Researcher: The target is a SAM-dependent methyltransferase from Streptomycetaceae: MAQRADASARVAYVDNDPIVLTHARALMSGSGHGATTVTQADLRDPEAILAAPGVRDLLDFSRPVALMLVAVLHFIGGDQDPQGIVKRLLEALPGGSYLILTHGTGDTLPQDLAQRAEQSYDQAAAHLHLRPRQEVERFFGGGELLEPGLVLAPFWRPDGPLAADAERLGIYAGVARY

The starting design is a 74-residue minibinder: VIAFVQGDNLEKVIDVFRPVIRAVAYAWYIFLKRLEEKEEEEEEEEEEEEELEELFKLFKKPALIVILKFFSHN

What does the site look like?

Modeller: The binder's first residues form a strand that pairs with target strands at Arg10 to Val14 and Ala66 to Val70. Its first helix crosses a largely hydrophobic target surface including Tyr98, Ile100 and Trp156, while its second meets the target's Val20 and Leu27. Every structure and binding effect here is a computed estimate, with nothing measured.

Researcher: Would you expect I2F with I14F to help the binder engage the target?

Modeller: No, predicted engagement seems unaffected, so the starting design remains the incumbent. Binder Phe2 keeps its backbone bond to target Val14, trading the target's Val72 for Ile49, Leu67 and Leu89. Binder Phe14 adds target Leu146. The extra hydrophobic bulk appears tolerated but unrewarded.

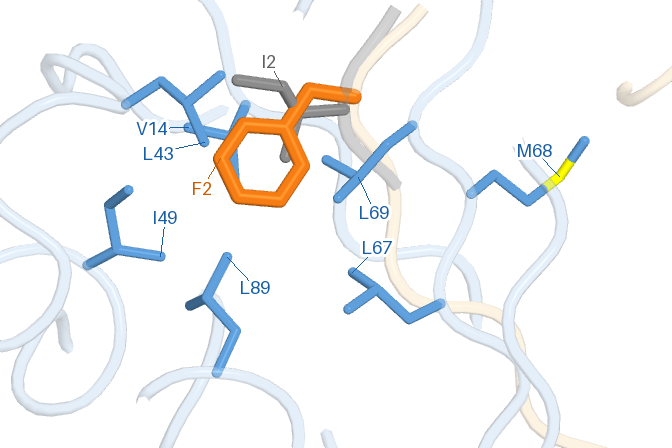
I2F near target Val14, Ile49 and Leu67, with the old side chain gray, the new one orange and target residues blue. Dashes in these pictures mark polar contacts in a single prediction; the discussion ignores those that don't recur across predictions.

Researcher: Up, down or flat: binding after E39Q and S72Y?

Modeller: Flat, as modelled, and neither is kept. Binder Gln39 gives up a salt bridge to target Arg116 but replaces a like-charge approach to target Asp112 with a hydrogen bond, plausibly an even trade. Binder Tyr72 only grazes target Ser31.

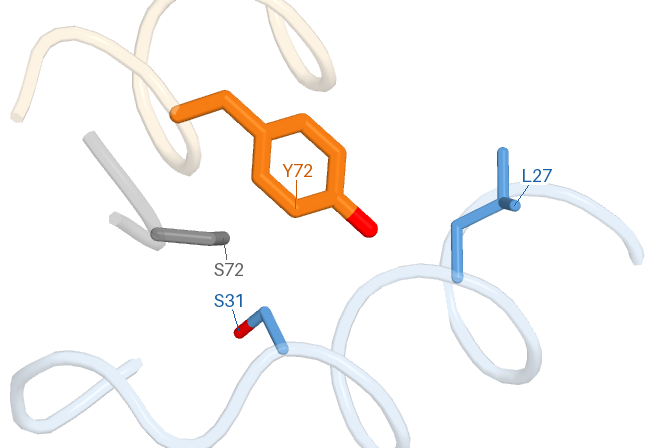
S72Y near target Leu27 and Ser31, with the old binder overlaid on the new pose.

Researcher: Where does the mutant with G7S and L10M stand against the incumbent?

Modeller: Ahead in predicted binding, so it becomes the incumbent. Binder Ser7 hydrogen-bonds to target Asp6, which glycine only brushed. The flexible Met10 keeps leucine's contacts with the target's Pro64, Val65 and Tyr98 and adds Ala66. Either substitution could be responsible.

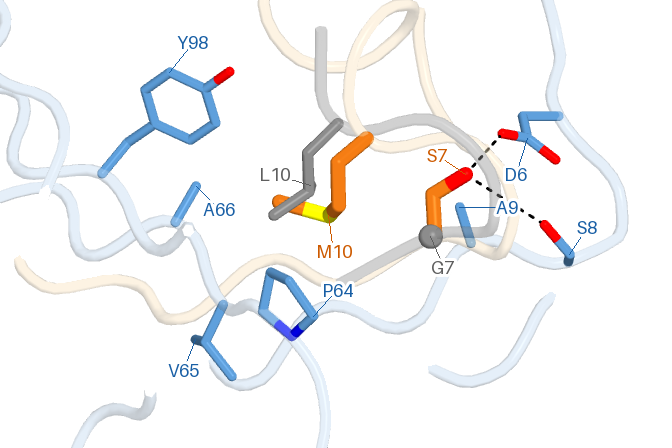
L10M and G7S with target Asp6, Pro64, Ala66 and Tyr98.

Researcher: Is the mutant with R22Q and Y29K a stronger binder or a weaker one?

Modeller: Stronger, by prediction, and both carry forward. Binder Lys29 still lies against target Asp165 and Leu169, as tyrosine did, and adds a salt bridge to the aspartate. Binder Gln22 loses arginine's bridge to target Asp159. The new charge pair may be the more useful, though the substitutions aren't separated.

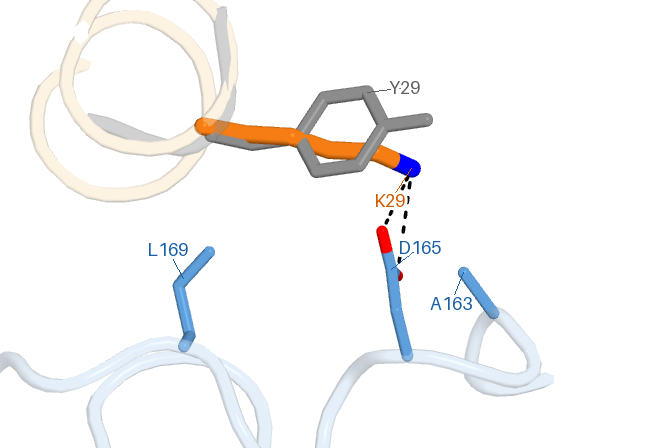
Y29K beside target Asp165 and Leu169.

Researcher: What happens to affinity with F17P and I21L?

Modeller: Predicted affinity falls sharply, and the incumbent stays. Binder Phe17 spans the target's Ala66, Met68, Tyr98, Ile100, Trp156 and Val175. Proline loses the first three and may also distort the helix. Binder Leu21 lets go of target Ile100 and Ala153, so both probably leave this hydrophobic surface underfilled.

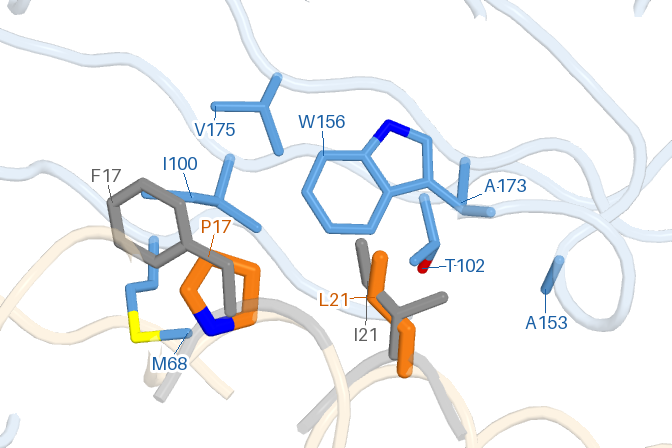
F17P and I21L against target Met68, Ile100, Ala153 and Trp156.

Researcher: Should F4L, E51D and N74K together help engagement?

Modeller: No, they should hinder it in the model, and are dropped. Binder Leu4 keeps the strand pairing and meets target Phe61, but misses the target's Ile49, Leu50 and Val55, which the ring reached. The shorter binder Asp51 loses glutamate's hydrogen bonds to the target backbone at Gln123 and Ala124. Binder Lys74 makes little contact. Lost reach is a likely cost.

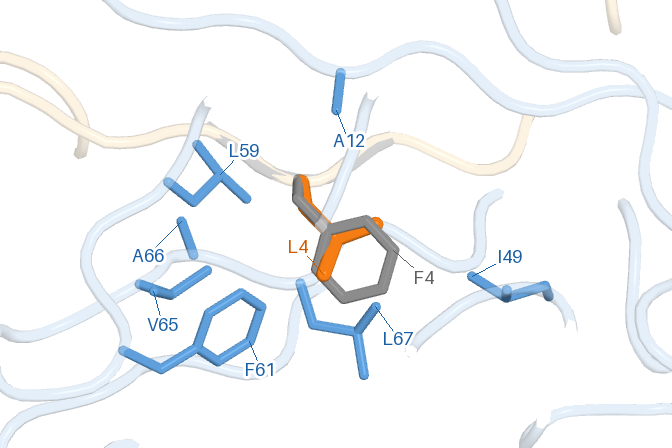
F4L among target Ile49, Leu59, Phe61 and Leu67.

Researcher: Does binding go up, down or stay flat after E36F, I67Y and L68W?

Modeller: Down, in the prediction, so the incumbent holds. Binder Phe36 and Trp68 lose their predecessors' packing, the first against target Leu113, the second against target Leu27 and Met28. Binder Tyr67 moves onto that pair and gains hydrogen bonds, but leaves target Val11 and Met68. These rings may fit poorly together.

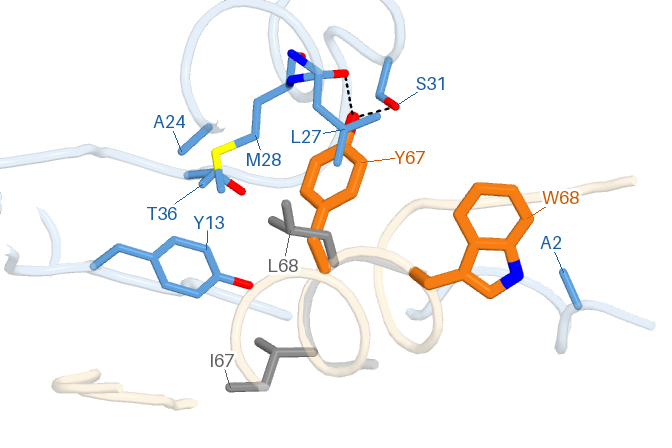
I67Y and L68W near target Tyr13, Leu27, Met28 and Ser31.

Researcher: How does the mutant with F17K, L32V and F59L rank?

Modeller: Far behind the incumbent in predicted binding, and it is discarded. Binder Lys17 retains only target Ile100 and brings a charge to a nonpolar patch, which is probably costly. Binder Val32 trades target Leu109 and Leu169 for Leu113, while binder Leu59 loses the aromatic packing with target His74, Phe75 and Tyr121.

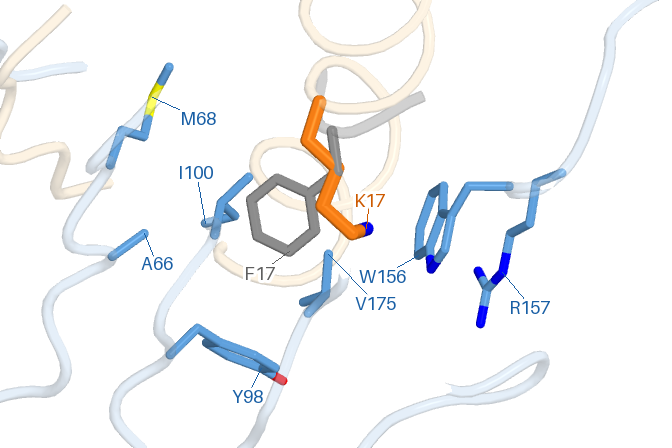
F17K with target Met68, Tyr98, Ile100 and Trp156.

Researcher: Stronger or weaker with A3V, Q6W and W28V?

Modeller: Much weaker, as computed, so none is kept. Binder Val28 cannot reach the target's His74, Gly104 and Leu130, and loses tryptophan's hydrogen bonds to the target backbone at Leu169 and Gly170. Binder Trp6 forfeits glutamine's bonds to the target backbone at Asp60, Arg63 and Pro64. Binder Val3 gains packing on target Tyr13 and Met68, apparently too little to compensate.

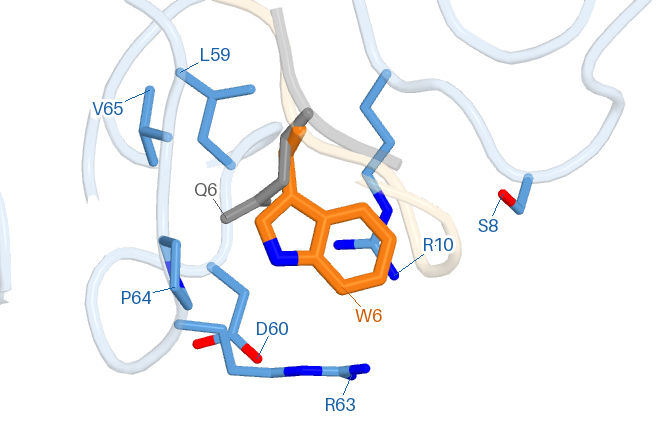
Q6W beside target Arg10, Asp60, Arg63 and Pro64.

Researcher: What do A3S and K60A do to affinity?

Modeller: Modelled affinity falls, and the incumbent stands. Binder Ser3 adds a hydrogen bond to target Ala12's backbone, but puts a hydroxyl in largely nonpolar surroundings. Binder Ala60 loses lysine's salt bridge to target Asp15 and its packing on target Val20. Either might account for the drop.

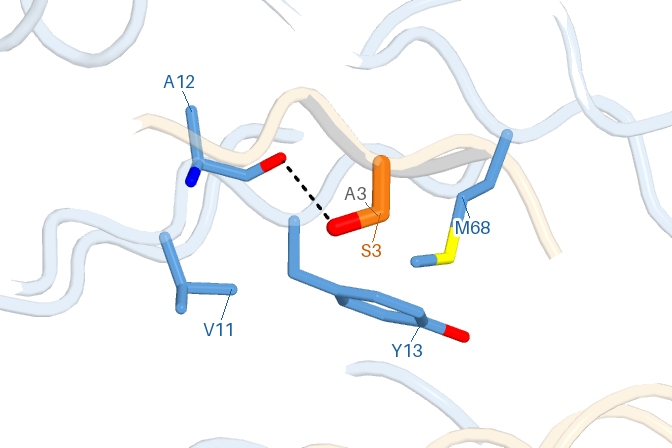
A3S near target Ala12, Tyr13 and Met68.

Researcher: Would you expect M10S with F17L to help?

Modeller: No, the pair is predicted to hinder engagement and isn't retained. Binder Ser10 loses methionine's contact with target Tyr98. Binder Leu17 stays hydrophobic but, like proline, misses the target's Ala66, Met68 and Tyr98, suggesting that hydrophobicity without the ring's breadth isn't enough.

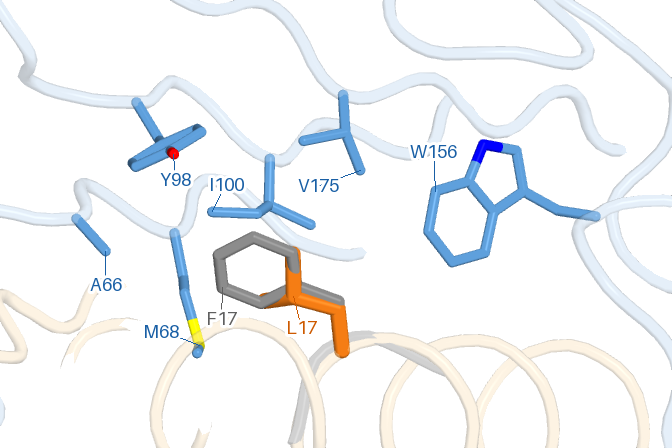
F17L with target Ala66, Met68, Tyr98 and Ile100.

Researcher: Up, down or flat after E45D, S72F and H73N?

Modeller: Predicted binding is up, making this the incumbent. Where serine only skimmed the surface, binder Phe72 settles against the target's Ala9, Val11, Ser31, Ala35 and Thr36. Binder Asn73 keeps target Ala5 but loses His33, and binder Asp45 has no lasting contact. The ring is the likeliest contributor, though it isn't isolated. Tyrosine didn't settle there earlier, perhaps owing to its hydroxyl or the different background.

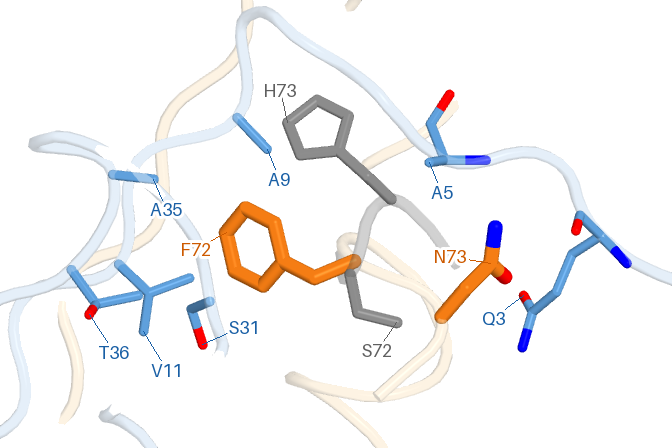
S72F and H73N with target Ala5, Ala9, Val11 and Thr36.

Researcher: Where do V1M and K57R leave the design relative to the incumbent?

Modeller: Level in predicted binding, so the incumbent continues. Binder Met1 keeps valine's contacts with target Tyr13 and Val70 and adds Met68, without evident benefit. Neither lysine nor arginine at binder position 57 steadily meets the target.

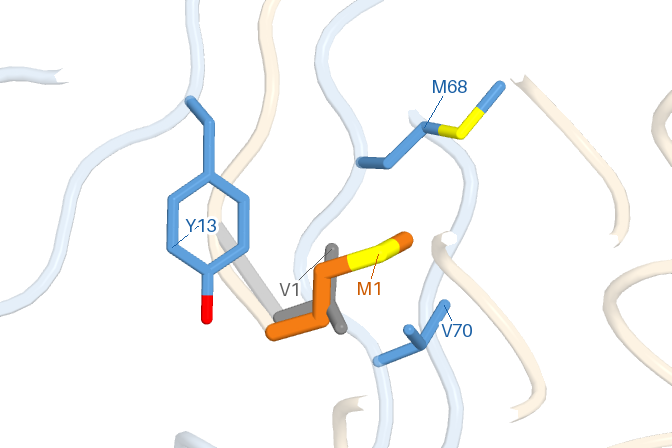
V1M beside target Tyr13, Met68 and Val70.

Researcher: Do Q6E, L52F and F71R make a stronger binder or a weaker one?

Modeller: A far weaker one, by prediction, and all are dropped. Binder Glu6 gains a salt bridge with target Arg63, but sits near the like charge of target Asp60. As with tryptophan, the bonds to the target backbone at Arg63 and Pro64 disappear, probably for want of glutamine's amide. Binder Phe52 loses target Ile19 and Ala124. Binder Arg71 hydrogen-bonds to target Thr36 but abandons the backbone bond with target Asp6.

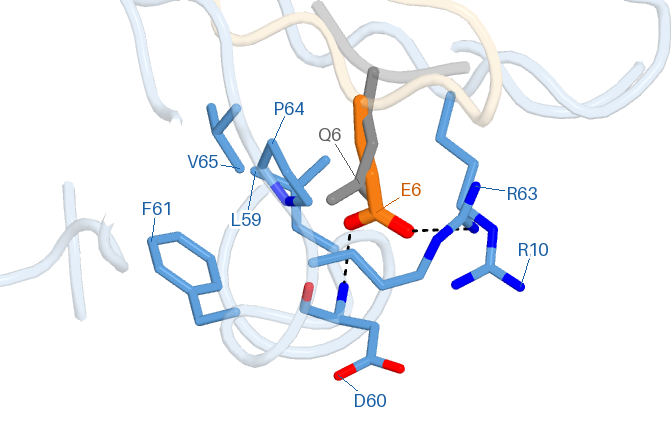
Q6E near target Asp60, Arg63 and Pro64.

Researcher: What happens to affinity when F17L comes with K60R?

Modeller: Computed affinity falls, and the incumbent is retained. Binder Arg60 preserves the salt bridge to target Asp15, while binder Leu17 again loses the target's Ala66, Met68 and Tyr98. That points toward the missing ring, although position 17 never changes alone.

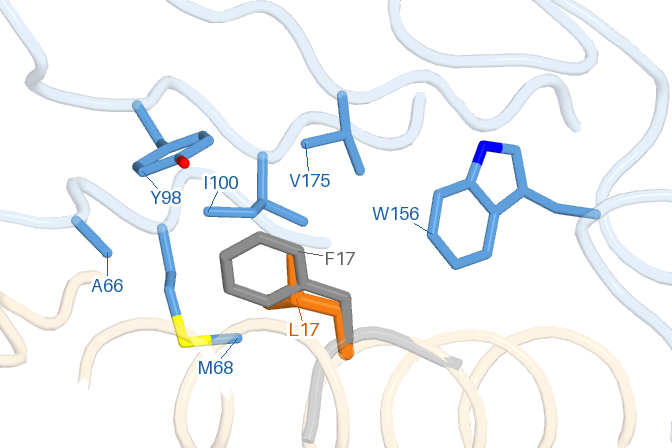
F17L against target Met68, Tyr98, Ile100 and Trp156.

Researcher: Which design is best overall?

Modeller: The one carrying G7S, L10M, R22Q, Y29K, E45D, S72F and H73N. Its predicted binding is far better than the start's, with a confidently modelled interface: VIAFVQSDNMEKVIDVFRPVIQAVAYAWKIFLKRLEEKEEEEEEDEEEEEELEELFKLFKKPALIVILKFFFNN

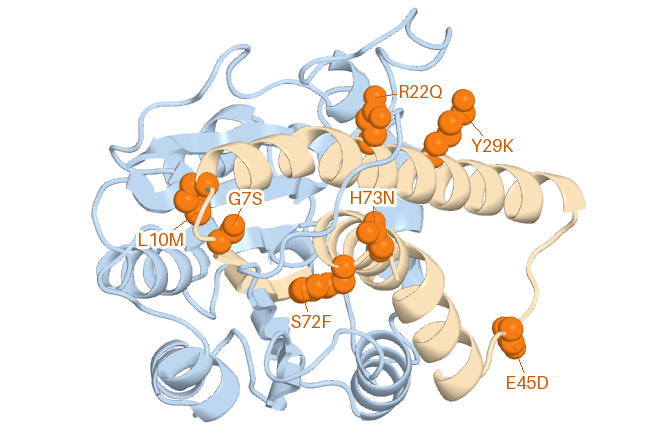
The whole final complex, target pale blue and binder pale orange, with side chains that differ from the start as orange spheres.

Researcher: What does this target want from a binder?

Modeller: The predictions favor a paired strand flanked by well-fitted hydrophobic side chains, though the grouped substitutions make individual roles inferences. On the binder, that means Phe4 reaching target Ile49 and Leu50, Phe17 and Ile21 covering the surface around target Ile100 and Trp156, Trp28 bonding to the target backbone at Gly170, and Phe59 against target Phe75. Binder Met10 near target Tyr98 and Phe72 near target Val11 also belong to improved mutants.

Among the binder's polar positions, they favor a neutral amide at 6, serine at 7, and lysines at 29 and 60 facing target Asp165 and Asp15. They disfavor shrinking the aromatic anchors, placing charge or proline at 17, and swapping the aliphatic side chains at 52, 67 and 68 for rings. Extra bulk at binder positions 1, 2 and 14 brings no predicted gain.